# Shaping a minibinder for ribosomal protein eL22

The binder covers a lysine- and arginine-rich surface of large ribosomal subunit protein eL22 from Sar, where a tyrosine-bearing helix lies beside loops and strands.

Target sequence: MGKQTVFKKGGKTQKKIALKYTINCKLPIEDNVIVLNDFENFLKQRIKVDGKAGNLGSSVTVSKDSQSVVVQSSIPFSKRYLKYLSKKYLKKQELKEYLRVVATGKNNYELRYFNIQNDEAAE

Starting minibinder, 81 residues: QKYKLDFDPEDDENEAAEDRATAFLVEYYGMSVNEAMLALERIFPPKESGEDYQPYTEEEQDAYYAQFTPETVKEIYEANQ

All structures and binding effects here are computed, and none is measured. Target residues are labelled as such; all others belong to the binder.

## Trial 1: p.Glu18Asp + p.Val33Ala + p.Tyr53Lys

Problem: Glu18 forms a salt bridge with target Arg80, Val33 rests against target Tyr81 and Tyr84, and Tyr53 grazes target Lys106. Are these substitutions predicted to harm or help the complex?

Solution: Neither; they are roughly neutral, and the start remains the working design. In a different pose, Asp18 pairs with target Lys87, Ala33 still meets the tyrosines, and Lys53 has no lasting partner. Rearrangement may accommodate the shorter side chains.

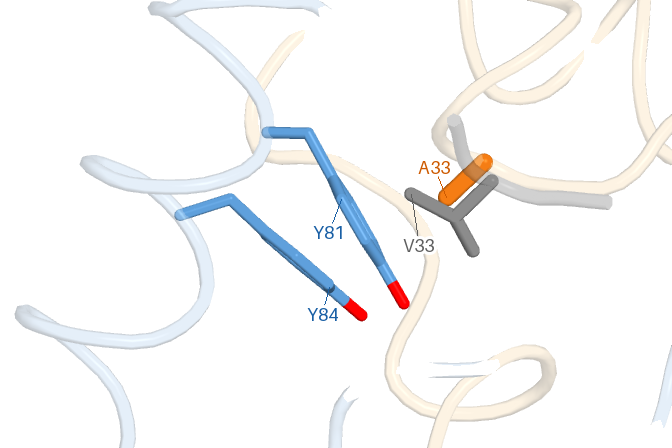
p.Val33Ala beside target Tyr81 and Tyr84, with the old side chain gray, the new one orange and target residues blue. Each close-up shows one of several predicted models, with close polar atoms joined by dashes; the text counts only contacts that most of the models share.

## Trial 2: p.Asp11Asn + p.Glu48Ala + p.Tyr64Gly

Problem: Loop residue Asp11 pairs with target Lys96, while Glu48 and Tyr64 lack stable target contacts. Is this combination expected to enhance or reduce affinity?

Solution: It is expected to reduce it, and no reliable pose emerges. Removing acids may weaken attraction to this basic surface, and glycine may loosen helix 3.

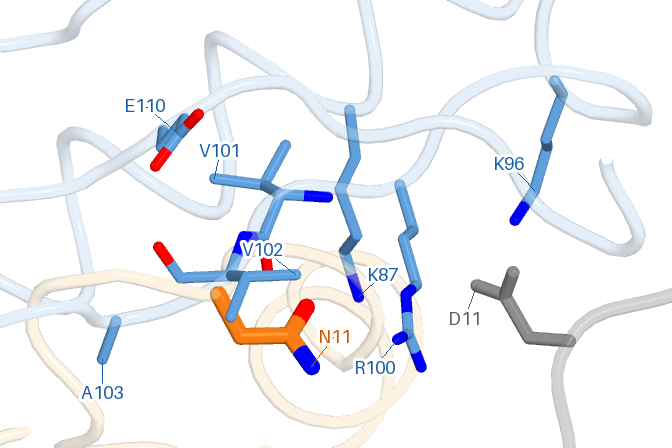
p.Asp11Asn overlaid on the earlier pose, near target Lys87, Lys96 and Arg100.

## Trial 3: p.Asp11Phe + p.Glu41Ile + p.Glu48Asp

Problem: Asp11 pairs with target Lys96, Glu41 in helix 2 hydrogen-bonds to target Ser78, and Glu48 has no regular partner. Is predicted binding better or worse than the working design's?

Solution: Far worse, with no dependable placement. Phenylalanine and isoleucine cannot reproduce those polar interactions, which probably contributes.

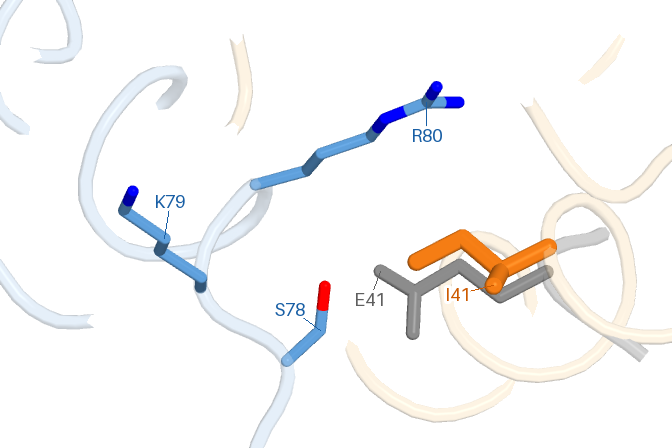
p.Glu41Ile with target Ser78, Lys79 and Arg80.

## Trial 4: p.Asp19Tyr + p.Asn34Leu + p.Glu41Leu

Problem: Asp19 lacks a lasting contact. Asn34 lies against target Tyr81 and hydrogen-bonds to the backbone of target Pro76 and Ser78, and Glu41 bonds to that serine too. Do these substitutions harm or help the modelled complex?

Solution: They harm it greatly, leaving the pose uncertain. Leucine side chains cannot hydrogen-bond, so helix 2 plausibly loses its alignment with the target loop.

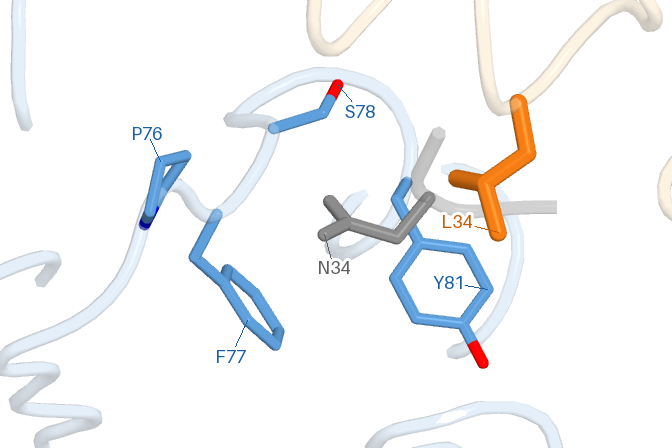
p.Asn34Leu with target Pro76, Phe77, Ser78 and Tyr81.

## Trial 5: p.Asp8Asn + p.Tyr53Leu

Problem: Asp8 makes a salt bridge to target Lys96, and Tyr53 brushes target Lys106. Should these loop substitutions raise or lower predicted affinity?

Solution: Neither, so they are not kept. Both positions disengage as the pose shifts, while Ser49 settles against target Lys106, perhaps compensating.

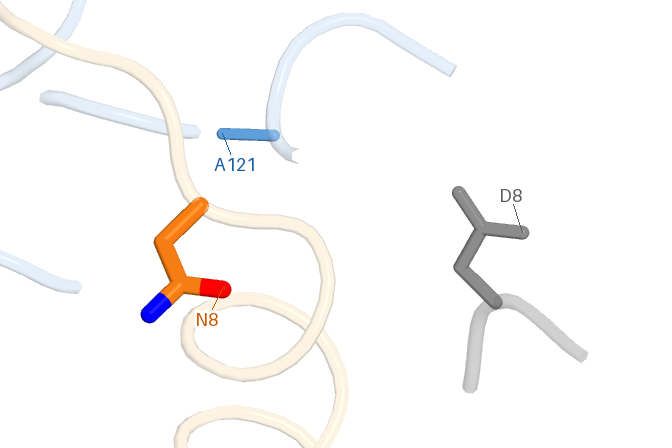
p.Asp8Asn near target Ala121, with the old binder overlaid on the new pose.

## Trial 6: p.Gly50Phe + p.Phe68Leu

Problem: In the binder's loops, Gly50 only skims target Lys106 and Phe68 has no persistent target contact. Does this pair leave predicted binding better or worse?

Solution: Far better, and this becomes the working design. Phe50 lies along target Ala103 through Lys106, while Leu68 stays unengaged. In the shifted pose, Leu38 reaches target Phe77, and Glu41 and Glu51 pair with target Arg80 and Arg112, respectively. The ring's added surface probably helps, although neither substitution is tested alone.

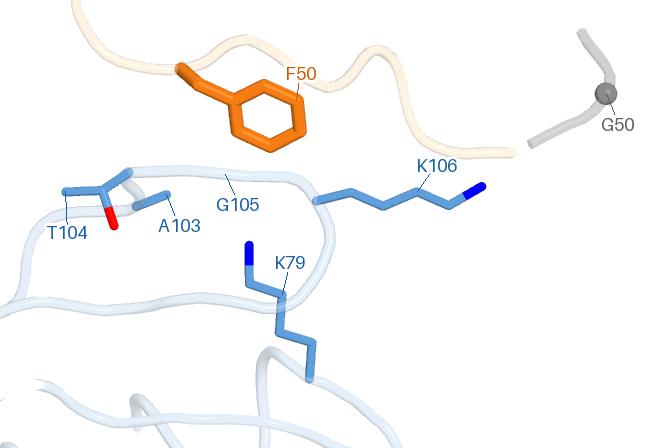
p.Gly50Phe beside target Ala103 through Lys106, with the old binder overlaid on the new pose.

## Trial 7: p.Asp11Gln + p.Val33Ala + p.Asn34Pro

Problem: Asp11 grazes target Lys87, Val33 touches target Tyr81 and Tyr84, and Asn34 bonds to the target loop's backbone. Is this set predicted to be harmful or helpful?

Solution: Very harmful. Gln11 hydrogen-bonds to target Arg100, but Ala33 retains only target Tyr84, Pro34 retains only target Tyr81, and Glu41 loses its salt bridge. Proline's inability to donate hydrogen bonds is a likely factor.

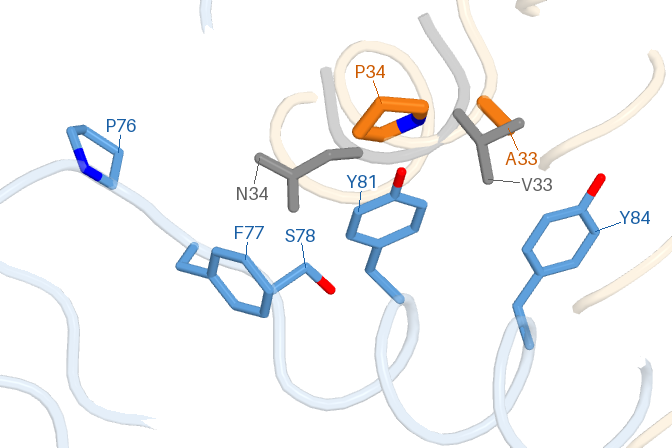
p.Asn34Pro + p.Val33Ala with target Pro76, Ser78, Tyr81 and Tyr84.

## Trial 8: p.Asp6Asn + p.Asp11Glu + p.Met37Lys

Problem: Asp6 brushes target Tyr84 and Lys88, Asp11 skims target Lys87, and Met37 in helix 2 nestles against target Arg80, Tyr81 and Tyr84. Is affinity expected to rise or fall?

Solution: It is expected to fall. Asn6 meets target Phe114, Glu11 has no stable partner, and Lys37 loses target Tyr84. A positive charge probably suits this arginine-flanked patch less than nonpolar methionine does.

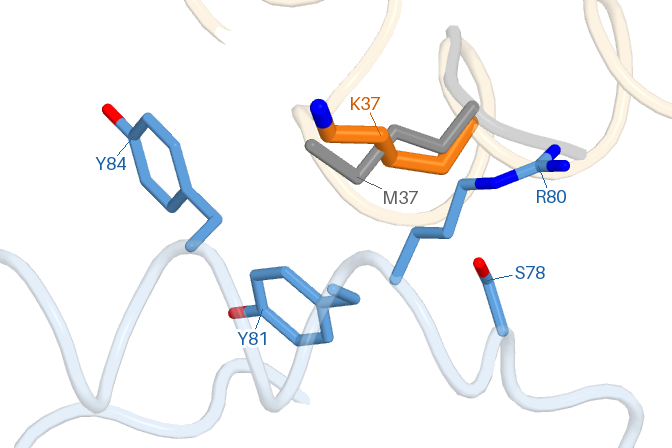
p.Met37Lys with target Arg80, Tyr81 and Tyr84.

## Trial 9: p.Leu38Phe + p.Phe50Gln

Problem: Leu38 in helix 2 covers target Pro76 through Ser78, and Phe50 covers target Ala103 through Lys106. Is modelled binding better or worse after these replacements?

Solution: Far worse, without a trustworthy pose. A rigid ring at position 38 may crowd the target loop, and glutamine may not replace the packing of Phe50.

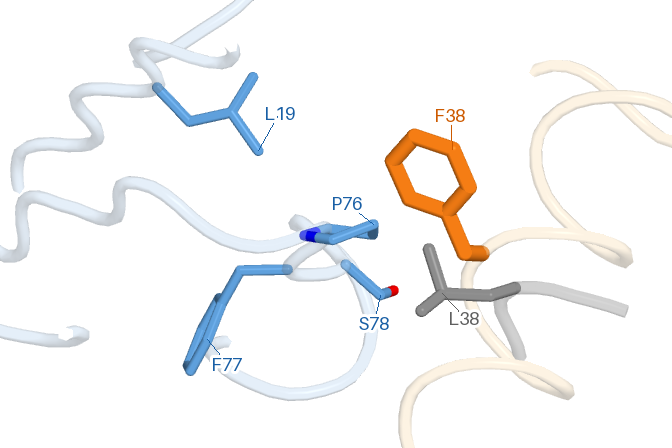
p.Leu38Phe with target Leu19, Pro76, Phe77 and Ser78.

## Trial 10: p.Glu15Lys + p.Glu41Arg

Problem: Glu15 in helix 1 pairs with target Lys87, and Glu41 engages target Ser78 and Arg80. Does reversing both charges harm or help the predicted complex?

Solution: It harms it severely, and the binder cannot be placed with confidence. Repulsion from the basic target helix probably replaces attraction.

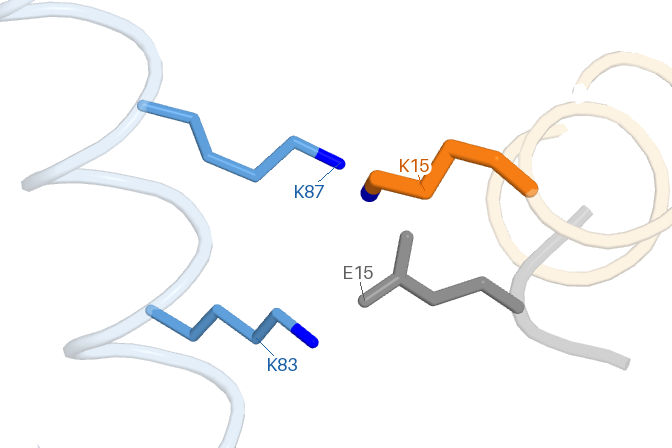
p.Glu15Lys overlaid on the earlier pose, near target Lys83 and Lys87.

## Trial 11: p.Glu13Pro + p.Asp19Ser

Problem: In helix 1, Glu13 has no regular target partner and Asp19 just reaches target Lys87. Is this pair expected to be affinity-enhancing or affinity-reducing?

Solution: It is expected to be enhancing, and both substitutions are carried forward. Neither new residue holds the target, but Asp6 gains packing and a backbone hydrogen bond with target Lys88, and Glu10 pairs with target Lys87. Glu41 loses its salt bridge. The effect seems indirect; proline may help organize the preceding loop.

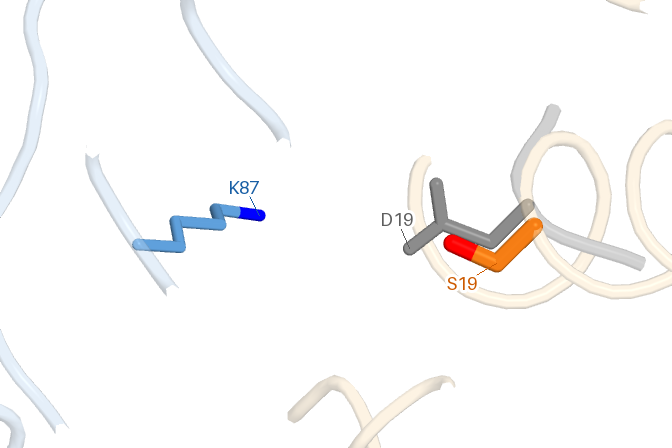
p.Asp19Ser near target Lys87.

## Trial 12: p.Met37Phe + p.Phe50Ala

Problem: Met37 sits against target Arg80, Tyr81 and Tyr84, and Phe50 against target Ala103, Gly105 and Lys106. Is this variant predicted to bind better or worse than the working design?

Solution: Far worse. Phe37 keeps the same neighbours, but Ala50 only grazes target Ala103, and Asp6 loses interactions with target Tyr84 and Lys88. Extra bulk at position 37, reduced packing at 50, or both may displace the binder.

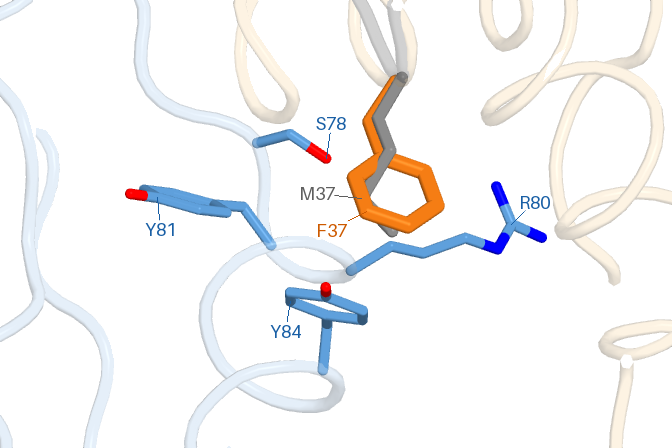
p.Met37Phe with target Arg80, Tyr81 and Tyr84.

## Trial 13: p.Met37Val + p.Leu38Val + p.Glu51Asp

Problem: Met37 lies on the target helix, and Leu38 on target Pro76 and Ser78. Glu51 pairs with target Arg112 and bonds backbone to backbone with target Ala103. Is shortening all three harmful or helpful to the modelled complex?

Solution: Very harmful, with the pose unresolved. The shorter side chains may miss their partners, and beta-branched valines may destabilize helix 2.

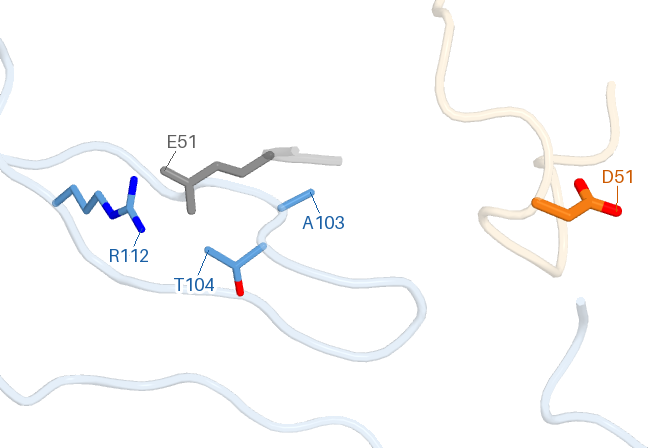
p.Glu51Asp overlaid on the earlier pose, near target Ala103, Thr104 and Arg112.

## Trial 14: p.Glu48Ile + p.Phe50Gly

Problem: Glu48 now pairs with target Lys106, while Phe50 covers that lysine and target Ala103 and Gly105. Are these substitutions expected to enhance or reduce affinity?

Solution: A large reduction is expected. Neither new residue keeps a lasting contact, and Glu51 loses its backbone bond to target Ala103. Removing charge and ring together probably leaves this loop poorly anchored.

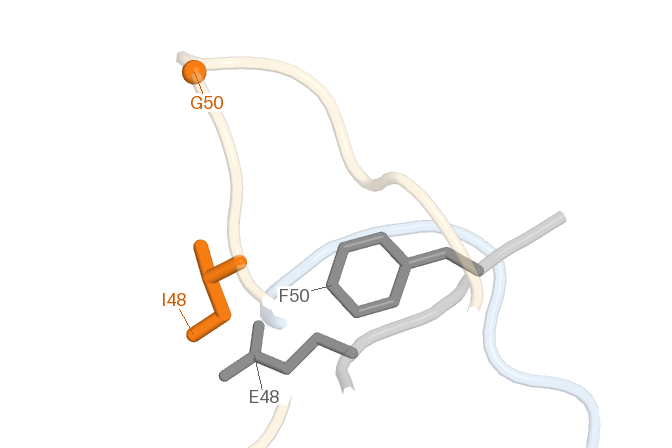
p.Phe50Gly + p.Glu48Ile, with the old binder overlaid on the new pose and no target residue near enough to draw.

## Trial 15: p.Ser19Asp + p.Asn34Gln + p.Phe50Gly

Problem: Ser19 is unengaged, Asn34 meets target Tyr81 and the backbone of target Pro76 and Ser78, and Phe50 covers target Ala103, Gly105 and Lys106. Does predicted binding get better or worse?

Solution: Better, making this the working design. Gln34 rests against target Phe77 and Tyr81 and still bonds to the backbone of target Ser78. Asp19 stays unengaged, Gly50 skims target Val102 and Ala103, and Glu51 loses its backbone bond. However, Glu48 now pairs with target Lys79, touches target Ala103 and hydrogen-bonds to target Tyr109. Those contacts and the longer amide may explain why glycine is tolerated here, unlike in trial 14.

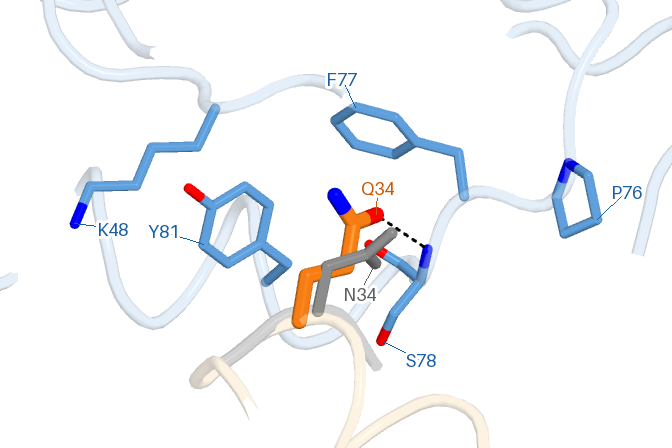
p.Asn34Gln with target Pro76, Phe77, Ser78 and Tyr81.

## Trial 16: p.Glu10Asp + p.Ser49Leu

Problem: Glu10 pairs with target Lys87, and Ser49 lightly touches target Ala103. Are these loop substitutions predicted to harm or help?

Solution: To harm, substantially. Asp10 loses the salt bridge, Leu49 merely brushes target Lys79 and Lys106, and Asp6 loses its backbone bonds as the pose shifts. Aspartate may be too short to secure that loop.

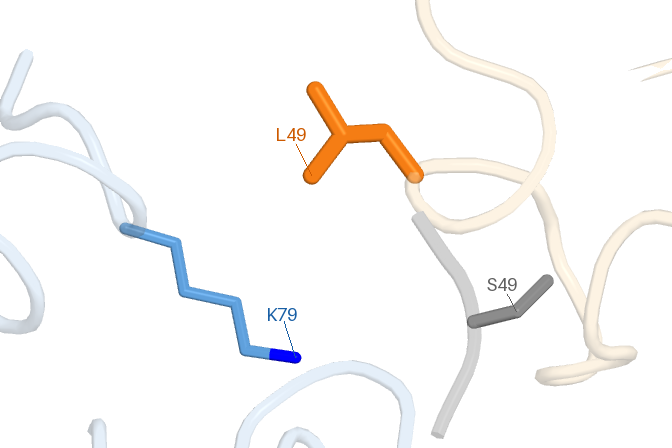
p.Ser49Leu near target Lys79, with the old binder overlaid on the new pose.

## Trial 17: p.Phe7Met + p.Glu51Val + p.Asp52Glu

Problem: Phe7 leans on target Tyr84, Glu51 pairs with target Arg100 and Arg112, and Asp52 shares the latter. Should these loop changes raise or lower predicted affinity?

Solution: Lower it. Met7 contacts target Tyr84, Lys87 and Lys88, and Glu52 keeps the salt bridge, but Val51 only grazes the target strands. Losing the acid beside the arginines is the likeliest cost.

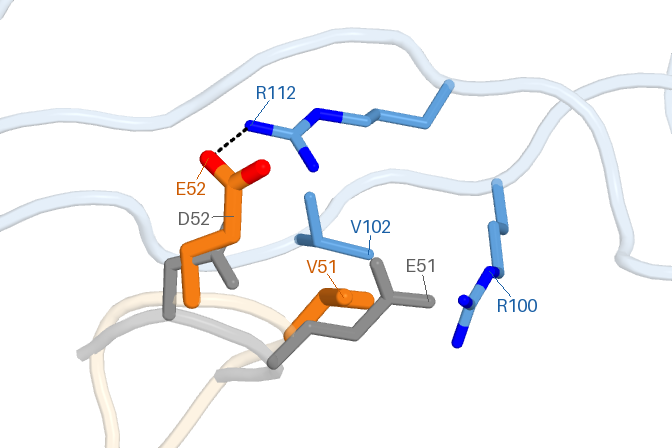
p.Glu51Val + p.Asp52Glu with target Arg100, Val102 and Arg112.

## Trial 18: p.Glu15Arg + p.Glu18Asp

Problem: Glu15 bridges target Lys83 and Lys87, and Glu18 pairs with target Arg80. Do these helix 1 substitutions leave computed binding better or worse?

Solution: Far worse. Asp18 keeps its partner, but Arg15 scarcely reaches target Lys87, and Gln34 and Glu41 lose their bonds to target Ser78. As in trial 10, a positive charge at position 15 probably repels the lysines.

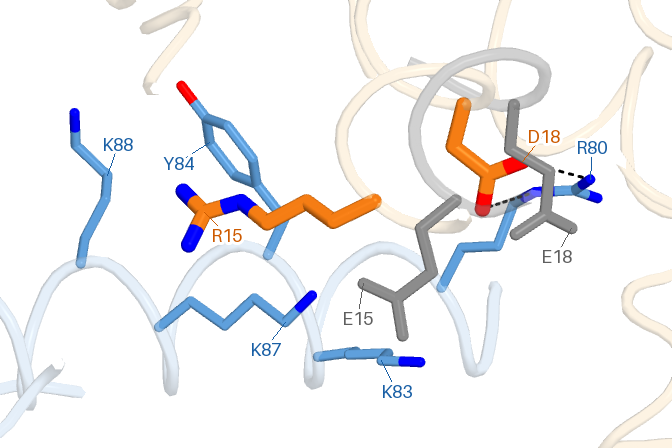
p.Glu15Arg + p.Glu18Asp with target Arg80, Lys83 and Lys87.

## Trial 19: p.Asp19Asn + p.Leu38Glu

Problem: Asp19 has no persistent partner, while Leu38 covers target Pro76, Phe77 and Ser78. Is this pair harmful or helpful to the predicted complex?

Solution: Very harmful, with no reliable pose. Even on a basic target, burying a carboxylate against a largely nonpolar patch is probably costly.

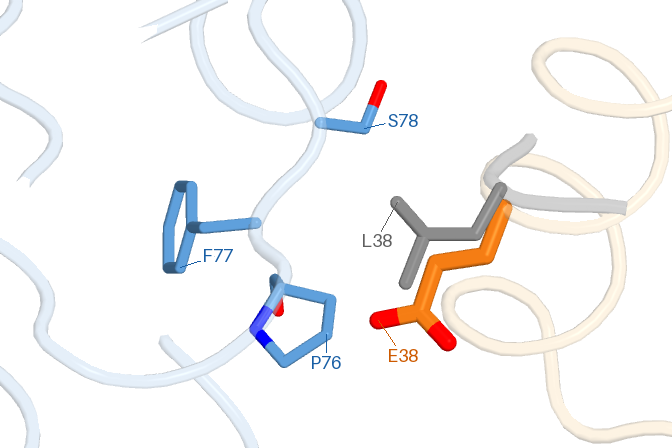
p.Leu38Glu overlaid on the earlier pose, near target Pro76, Phe77 and Ser78.

## What this target wants from a binder

The best design comes from trial 15 and is predicted to bind far better than the start, with a confidently modelled interface. It carries p.Glu13Pro + p.Asn34Gln + p.Phe68Leu, since positions 19 and 50 have reverted.

Final sequence: QKYKLDFDPEDDPNEAAEDRATAFLVEYYGMSVQEAMLALERIFPPKESGEDYQPYTEEEQDAYYAQLTPETVKEIYEANQ

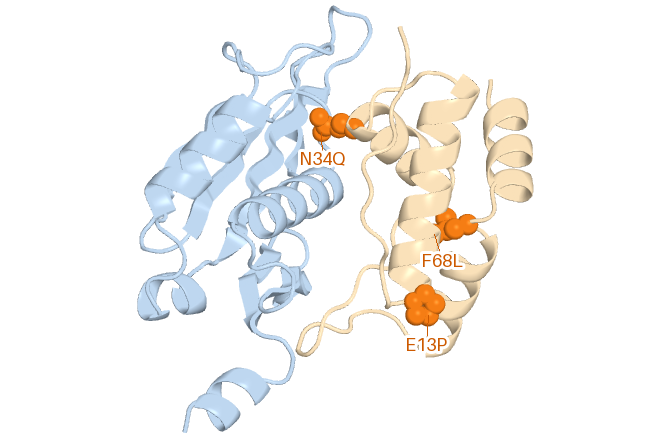
The final complex, with the target pale blue, the binder pale orange and side chains that differ from the start as orange spheres.

Because substitutions come in groups, preferences at single positions are inferences. On helix 2, the predictions favor nonpolar Val33 and Met37 against target Tyr81 and Tyr84, and Leu38 against target Pro76 through Ser78. Beside them, they favor hydrogen bonds to that loop from Glu41 and from an amide at position 34.

Around this core, they favor acids facing bases: Asp8 by target Lys91 and Lys96, Glu10 and Glu15 by target Lys87, Glu18 by target Arg80, Glu48 by target Lys79 and Lys83, and Glu51 and Asp52 by target Arg112. Phe7 and the Asp6 backbone also hold target Tyr84. Target Ala103 through Lys106 appears to welcome an aromatic ring, supplied by Phe50 earlier and Tyr53 in the final design.

The predictions argue against positive charges at positions 15, 37 and 41, against reshaping Met37 or Leu38, and against removing hydrogen-bonding side chains at 34 and 41. They also disfavor shortening or neutralizing the glutamates at 10, 48 and 51.